The binder, an antibody Fv, covered a largely helical surface of glutaredoxin, where exposed nonpolar side chains lay among lysines, glutamates and glutamines, with loop residues extending the site on one side. Every structure and effect described here came from computation, and none was checked by experiment.

Target sequence: MNVQEFIREQVTTHPIVLFMKGTPQFPQCGFSAAVVQVLKQSGVTQVAAMNVLESDELRQGIKEYSNWPTIPQLYINGEFVGGCDIVKEMFENGELQQMLADAGVAGEA

Starting Fv: VH: QVQLQESGPGLVKPSQTLSLTCSFSGFSLSTPGVSVGWIRQPSGKGLEWLAYIDSEDDKEYNPSLKSRLTISKDTSKNQVSLKITSVTAADTAVYFCARLQGLTFDYWGQGTLVTVSS VL: DIQMTQSTSSLSASVGDRVTITCRASQRVLFFLAWYQQKPGKAVKLLIYYANQLESGVPSRFSGSGSGTDYTLTISSLQQEDFATYFCQQSYSEPYTFGQGTKLEIK

Predicted starting complex, target first:
């Protein structure tokens, strides 16, 4: 399975997917840590997290898949939501919480 | 036990390059989720973040100073270095290195004073 | 850049007092805020992270609160060792910025 097919399978199979540096338990950069914390504050208890540091092919592949140059990248119901700045903005205005609630992965808006 | 120690020249003349070294122990930059950064405190002023470098050699710089800053690491020596080019009196400060874990600086060195004077 | 303002540069208090130090951000920083303690000749210490989380080893008399733009550090019963300068810091966006500091002095 090539990396583009793998990425498509992950984002379409899981309701919420985060491509990040490190893991939710041990984020490896400030941007990734920020998104993890935003998800926790939004009531998300489970996220399918892909640590891009485990594979250069995955790291490059996700940038090509989304046509987005940076990590982290958040996907909800197969749709690319955004990176760190967009996710923080959506949390601030309530859009993220609504999107998570509509996807059935978080309890509070 | 996590420890960081700054070293620097003490006195630097205007227009020269200021070089600083952070030596640390009790952790490694090969450890996930850890970065080392530099913060300075000019006399009578607050703290100013300068840069950090992570285990993947990814670097972030304060945009107001980016053109004059270079951060680097030597993972095998547990050292991080900062260079500031074309210094002026405005660069006189106490310089701290600190460990960045997540979004906070959880361990700091004691700082080293650098004076820029003709 | 996000400015962090600590409007009080100096506070005088006595041992046993309840002390509140404030910090205001020029825009919303949500929970991306930390508090630090600085004493002369000592390494800076992290006290509070994510606005209200107590760092390991920090006495429980310290607490943080606030959200949006207005944040406070509270010391519920001031001890002799708490006389220091306190800084807030935002990590919402780079460049990371600090407040100017509030010096807590013995009355």
């Amino acid at each position: 399975m090539n990396v583009q097919e793998f990425i498509r399978e992950q984002v379409t199979t899981h309701p919420i997917v985060l491509f990040m540096k490190g893991t939710p338990q041990f984020p490896q950069c400030g941007f990734s840590a920020a998104v993890v914390q935003v998800l926790k504050q939004s009531g998300v208890t489970q996220v399918a997290a892909m640590n891009v540091l485990e594979s250069d092919e995955l790291r490059q592949g996700i940038k090509e898949y989304s046509n987005w140059p940076t990590i982290p990248q958040l996907y909800i119901n197969g749709e690319f939501v955004g990176g760190c700045d967009i996710v923080k903005e959506m949390f601030e205005n309530g859009e993220l919480q609504q999107m998570l609630a509509d996807a059935g992965v978080a309890g509070e808006a | 036990q996590v420890q960081l120690q700054e070293s620097g020249p003490g006195l630097v003349k205007p227009s020269q390059t200021l070089s600083l070294t952070c030596s640390f122990s009790g952790f490694s930059l090969s450890t996930p989720g850890v970065s080392v950064g530099w913060i300075r405190q000019p006399s009578g002023k607050g703290l100013e973040w300068l840069a950090y470098i992570d285990s993947e050699d990814d670097k972030e710089y304060n945009p107001s100073l980016k053109s004059r800053l270079t951060i680097s690491k030597d993972t095998s020596k547990n050292q991080v270095s900062l260079k500031i080019t074309s210094v002026t009196a405005a660069d006189t400060a106490v310089y701290f290195c600190a460990r960045l874990q997540g979004l906070t600086f959880d361990y700091w060195g004691q700082g080293t004073l650098v004076t820029v004077s003709s | 850049d996000i400015q962090m303002t600590q409007s009080t540069s100096s506070l005088s208090a006595s041992v046993g007092d309840r002390v509140t130090i404030t910090c205001r951000a020029s825009q919303r920083v949500l929970f991306f805020l930390a508090w630090y303690q600085q004493k002369p000749g000592k390494a800076v210490k992290l006290l509070i992270y994510y606005a209200n989380q107590l760092e390991s080893g920090v006495p429980s008399r310290f607490s943080g609160s606030g959200s949006g733009t207005d944040y406070t550090l509270t010391i519920s019963s001031l001890q002799q060792e708490d006389f220091a300068t306190y800084f807030c810091q935002q990590s919402y966006s780079e460049p990371y910025t600090f407040g100017q500091g509030t010096k807590l002095e013995i009355k």

HC and LC mark residues of the binder's heavy and light chains, numbered sequentially along each chain rather than by an antibody scheme.

In the starting model, LC Phe31 lay against target Gln37, Val38, Gln41 and Phe91, and LC Phe32 against target Ala34, Val38 and Lys88. LC Tyr92 packed against target Lys88, made a backbone hydrogen bond to it, and also hydrogen-bonded to target Glu92. HC Leu103 covered target Gly30 and Ala34, while CDR-H2 reached target Lys21, Gln28, Phe31, Leu53 and Arg59. Each candidate was compared with the parent sequence, meaning the best design up to that point.

Candidate 1 combined LC phenylalanine 31 to leucine with LC tyrosine 92 to phenylalanine, and ranked far worse. Leucine offered a smaller, nonaromatic surface to target Val38 and Phe91, while phenylalanine lacked the hydroxyl that could bond to target Glu92. Either loss might have mattered, but the complex was modelled too uncertainly to assign new contacts.

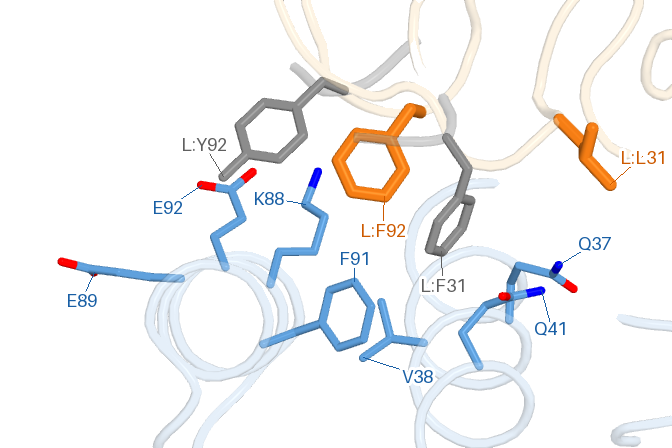
LC phenylalanine 31 to leucine and tyrosine 92 to phenylalanine, with old side chains in gray, new ones in orange, and target residues including Val38, Lys88, Phe91 and Glu92 in blue. Each close-up shows one of several predicted models, with close polar atoms joined by dashes; the discussion ignores those that don't recur across predictions.

In candidate 2, HC glutamate 56 to glutamine and LC tyrosine 92 to arginine had a strongly negative predicted effect. The glutamate had rested against target Leu53 and the tyrosine against target Lys88; their replacements could not be placed reliably. Removing an acid near target Arg59 and adding a positive charge beside target Lys88 were both plausible electrostatic costs.

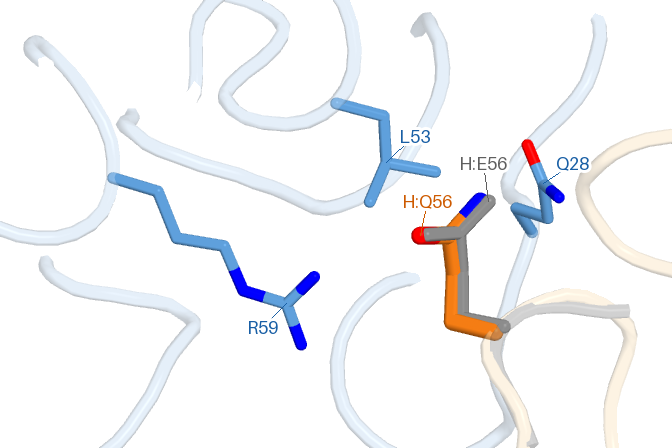
HC glutamate 56 to glutamine, overlaid on the parent's pose, with target Gln28, Leu53 and Arg59.

With HC glycine 33 to tyrosine and LC arginine 28 to tyrosine, candidate 3 ranked worse. The glycine had only grazed target Pro27 and Gln28, whereas the arginine had packed against target Glu92 and formed a salt bridge with it. No dependable arrangement emerged, so the loss of that charge pair could not be separated from possible crowding at the target loop.

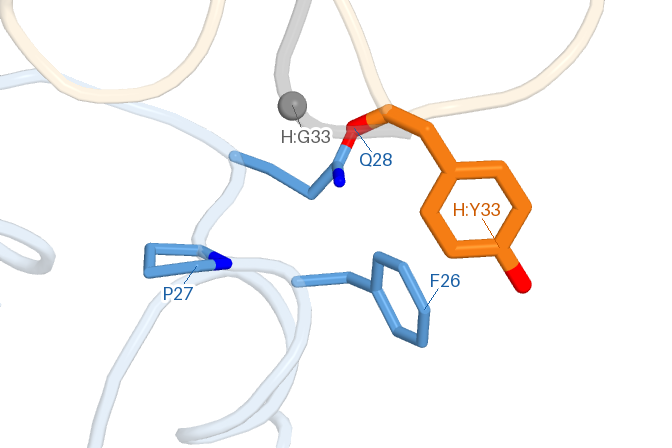
HC glycine 33 to tyrosine beside target Phe26, Pro27 and Gln28.

Candidate 4 carried a single swap, LC phenylalanine 32 to tyrosine, which was predicted to be damaging. The original ring sat among target Ala34, Val38 and Lys88, and the new ring's position was uncertain. Since only a hydroxyl had been added, this mostly nonpolar spot probably lacked either the room or a hydrogen-bond partner for it.

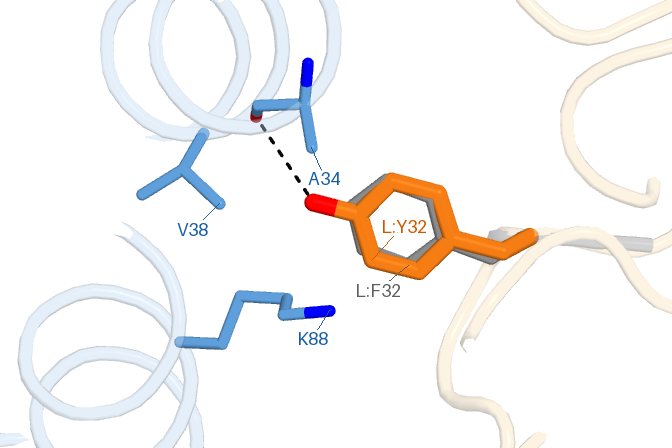
LC phenylalanine 32 to tyrosine with target Ala34, Val38 and Lys88.

Candidate 5 brought together HC glycine 33 to asparagine, HC glutamate 56 to phenylalanine and LC phenylalanine 32 to serine, and the modelled interface deteriorated sharply. Its contacts could not be read with confidence. Serine was presumably too small and polar to replace the ring against target Ala34 and Val38, although the HC swaps near target Gln28 and Leu53 could also have contributed.

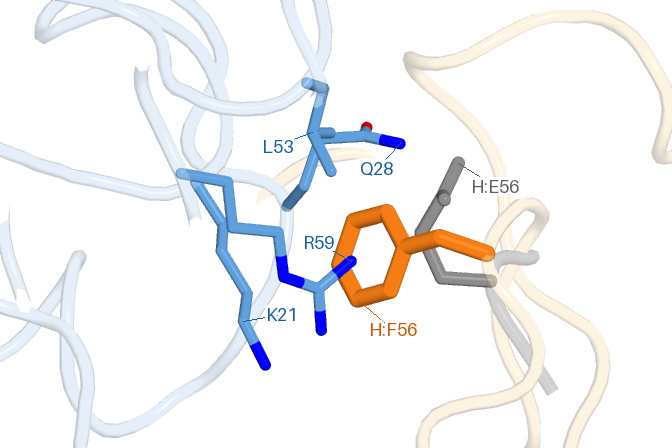
HC glutamate 56 to phenylalanine among target Lys21, Gln28, Leu53 and Arg59.

LC phenylalanine 31 to tyrosine, alone in candidate 6, ranked far worse. The phenylalanine had contacted both polar target residues, Gln37 and Gln41, and nonpolar ones, Val38 and Phe91. The variant settled into no trustworthy binding geometry. One inference was that the ring fitted closely, and that the nearby glutamines could not compensate for burying a hydroxyl.

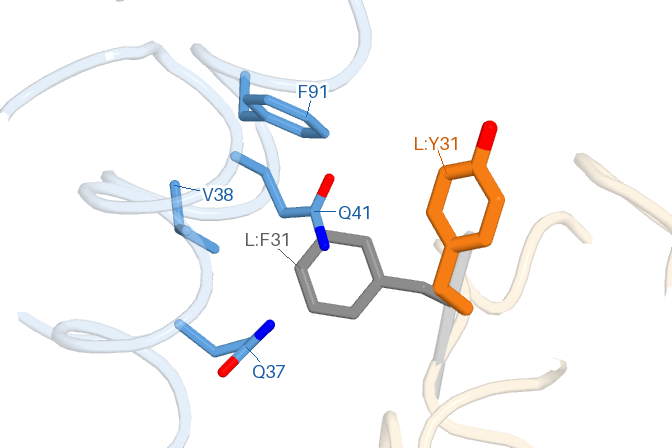
LC phenylalanine 31 to tyrosine, superimposed on the parent's pose, with target Gln37, Val38, Gln41 and Phe91.

Candidate 7 paired LC tyrosine 92 to phenylalanine with LC glutamate 94 to serine and was predicted to be highly damaging. The glutamate had merely brushed target Phe31, which made the tyrosine's hydrogen bond to target Glu92 the more obvious suspect. However, the phenylalanine swap was never examined alone, and the new contacts were unresolved. The starting design remained the parent sequence.

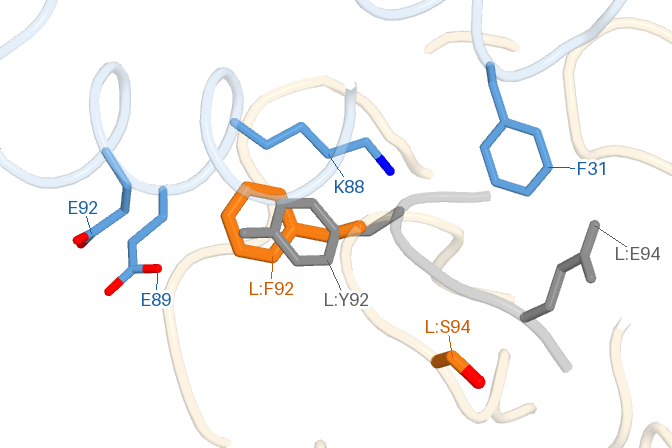
LC tyrosine 92 to phenylalanine and glutamate 94 to serine, with target Phe31, Lys88, Glu89 and Glu92.

HC serine 55 to tryptophan, the only swap in candidate 8, ranked far better. The serine's hydrogen bond to target Gln28 gave way to packing of the indole against target Leu53, and neighbouring HC Glu56 gained a salt bridge with target Lys21. Covering an exposed leucine probably outweighed a surface hydrogen bond that had to compete with water, and the new charge pair may have added to the gain. This candidate became the parent sequence.

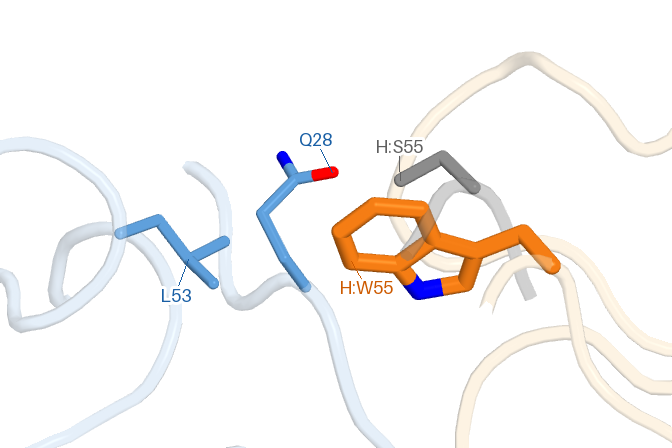
HC serine 55 to tryptophan with target Gln28 and Leu53.

For candidate 9, comprising HC glycine 33 to arginine, LC phenylalanine 32 to aspartate and LC glutamate 94 to isoleucine, the predicted effect was strongly negative. In the parent, HC Gly33 shared a backbone-to-backbone hydrogen bond with target Gln28, which a long side chain might have disturbed, and LC Glu94 only skimmed target Phe31. Aspartate put a charge where a ring had covered target Ala34 and Val38, a likely penalty even with target Lys88 nearby. The model was too uncertain to check either idea.

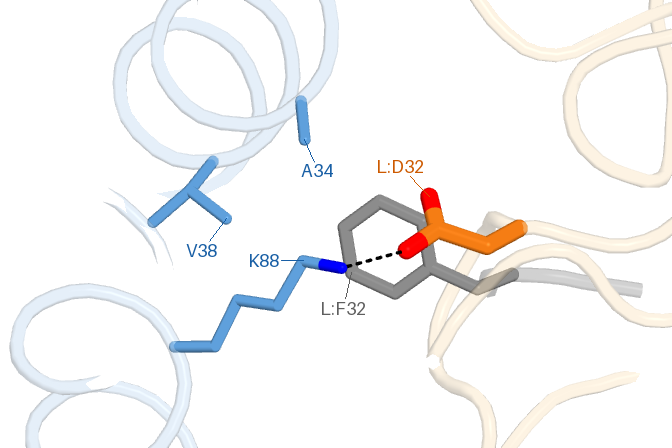
LC phenylalanine 32 to aspartate beside target Ala34, Val38 and Lys88.

Candidate 10 changed LC phenylalanine 32 to tryptophan, and the modelled interface deteriorated greatly. Tryptophan kept aromatic character at the position facing target Ala34, Val38 and Lys88, yet no convincing placement was found. Taken with the tyrosine result, this suggested a site sensitive to size and shape, where a larger ring bearing a polar group fitted poorly.

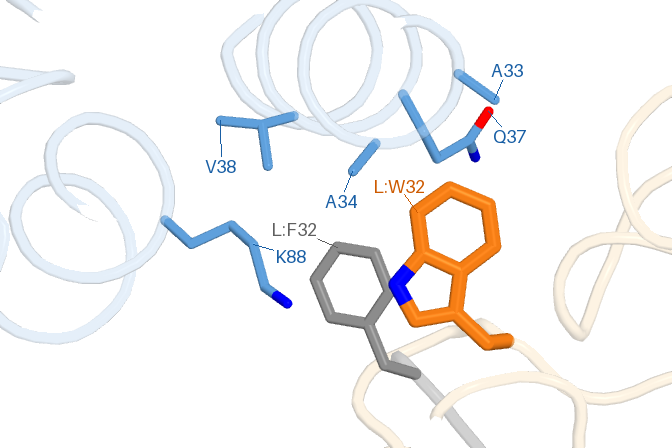
LC phenylalanine 32 to tryptophan with target Ala33, Ala34, Gln37, Val38 and Lys88.

Candidate 11, HC glycine 102 to leucine, ranked worse. The glycine in CDR-H3 had made only glancing contact with target Gly30, and the leucine now packed against target Pro27. Meanwhile, HC Leu103 lost its contact with target Ala34, and LC Phe32 lost its contact with target Val38. The added bulk appeared to gain a peripheral contact at the expense of central packing.

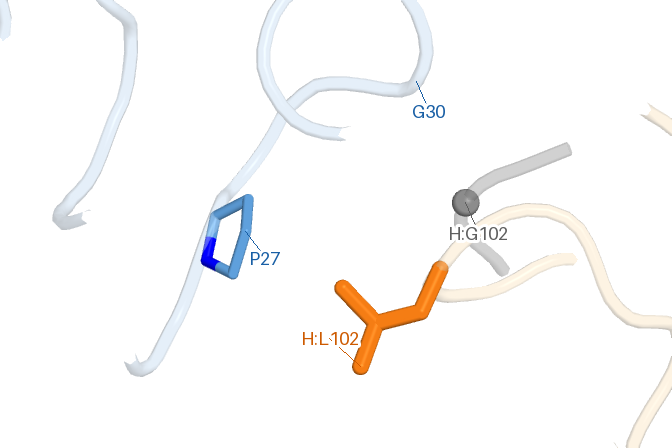
HC glycine 102 to leucine near target Pro27 and Gly30.

HC glutamate 60 to aspartate, HC threonine 104 to valine and LC serine 93 to aspartate made up candidate 12, whose predicted effect was negative. None of these positions touched the target consistently in either parent or variant, but HC Leu103 again lost target Ala34. An indirect shift of CDR-H3 was possible, though it could not be traced to any one swap.

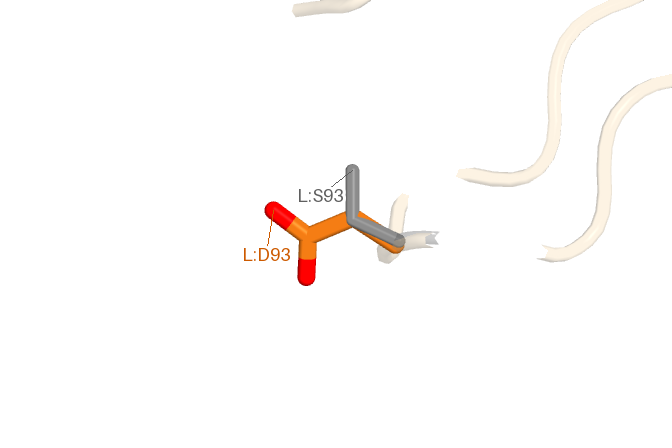
LC serine 93 to aspartate, with no target residue near enough to draw.

Candidate 13 combined HC aspartate 58 to glutamate, HC glutamate 60 to tyrosine and LC glutamate 94 to histidine, and the modelled interface improved. HC Glu60 had no persistent contact in the parent, whereas the tyrosine packed against target Phe31. HC position 58 gave up a marginal contact with target Lys21, as did LC position 94 with target Phe31. Pairing aromatic rings was a reasonable explanation, but no candidate isolated it. All three swaps passed into the parent sequence.

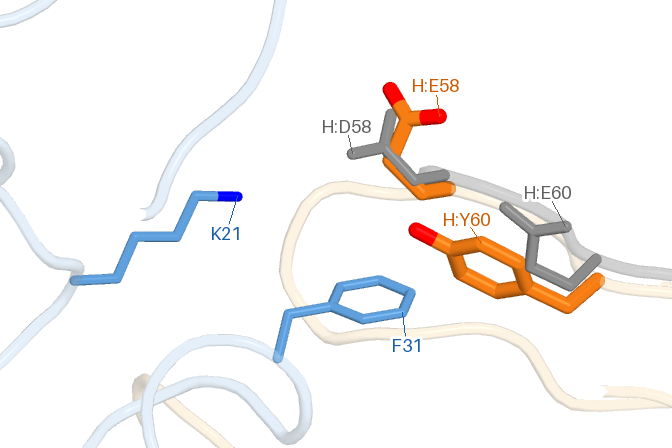
HC glutamate 60 to tyrosine and aspartate 58 to glutamate, with target Lys21 and Phe31.

In candidate 14, LC glutamine 53 to glutamate together with LC serine 91 to valine was predicted to be advantageous. Neither position held a lasting contact with the target before or after, so the contacts did not explain the gain. Both swaps were carried forward.

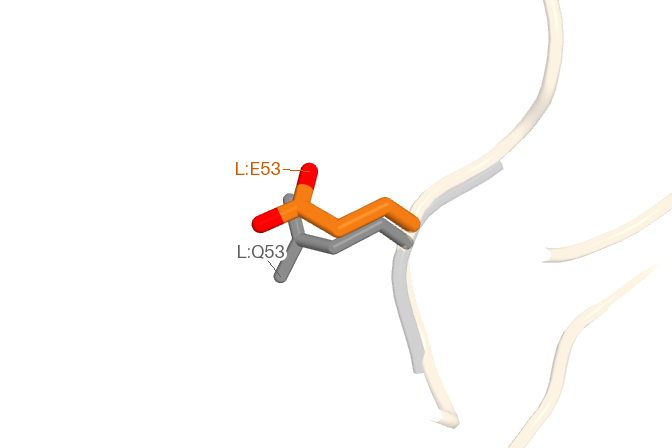
LC glutamine 53 to glutamate, with no target residue within drawing range.

Candidate 15 joined HC glycine 102 to leucine with LC tyrosine 92 to aspartate and ranked far worse. The leucine again traded a faint contact with target Gly30 for packing against target Pro27. The aspartate kept the backbone hydrogen bond to target Lys88 and replaced the ring's packing with a salt bridge. An exposed charge pair may have been a poor substitute for that packing, but the leucine had already been unfavorable alone, leaving the aspartate's share uncertain.

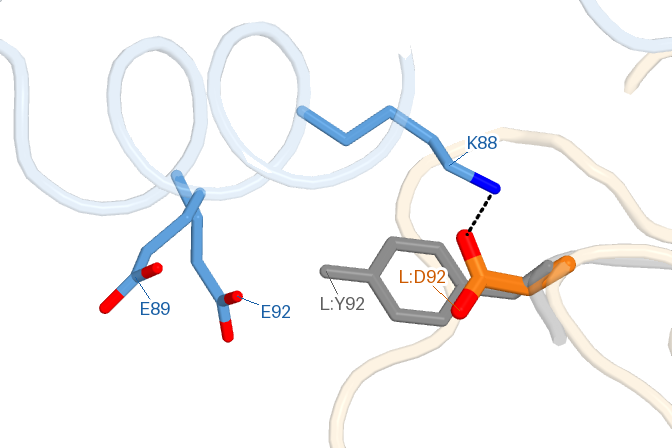
LC tyrosine 92 to aspartate with target Lys88, Glu89 and Glu92.

Candidate 14 was the best design overall and ranked far better than the start, with moderate confidence in its predicted interface. It had acquired HC Trp55, Glu58 and Tyr60, and LC Glu53, Val91 and His94.

Final Fv: VH: QVQLQESGPGLVKPSQTLSLTCSFSGFSLSTPGVSVGWIRQPSGKGLEWLAYIDWEDEKYYNPSLKSRLTISKDTSKNQVSLKITSVTAADTAVYFCARLQGLTFDYWGQGTLVTVSS VL: DIQMTQSTSSLSASVGDRVTITCRASQRVLFFLAWYQQKPGKAVKLLIYYANELESGVPSRFSGSGSGTDYTLTISSLQQEDFATYFCQQVYSHPYTFGQGTKLEIK

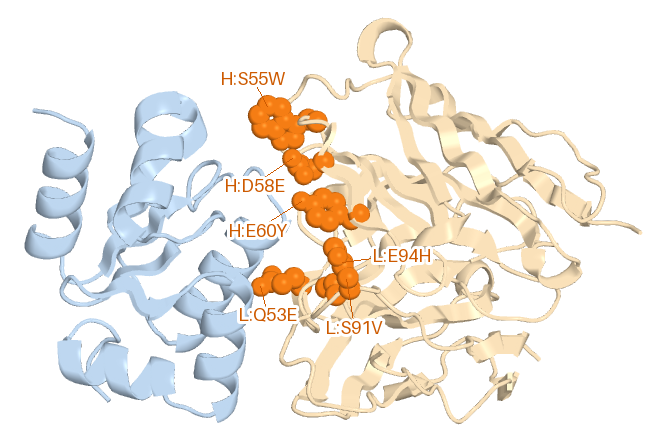
The whole final complex, with the target in pale blue, the binder in pale orange and side chains that differ from the start as orange spheres.

For this target, the predictions favored a closely fitted nonpolar centre: phenylalanines at LC 31 and 32 around target Val38, and HC Leu103 over target Gly30 and Ala34. Around it, the best design retained LC Tyr92 against target Lys88, LC Arg28 paired with target Glu92, and the unvaried LC Leu30, LC Tyr50 and HC Pro32 against target Phe91, Gln37 and Gln28, respectively. In CDR-H2 they favored tryptophan at HC 55 over target Leu53, the clearest single gain. Less directly, they supported an acid at HC 56 for target Lys21 and Arg59, and tyrosine at HC 60 for target Phe31. They argued against enlarging the LC phenylalanines or making them polar, and against bulk at HC Gly102 that cost central packing. Replacing HC Gly33, LC Arg28 or LC Tyr92 also looked unfavorable, although that evidence came only from combined swaps.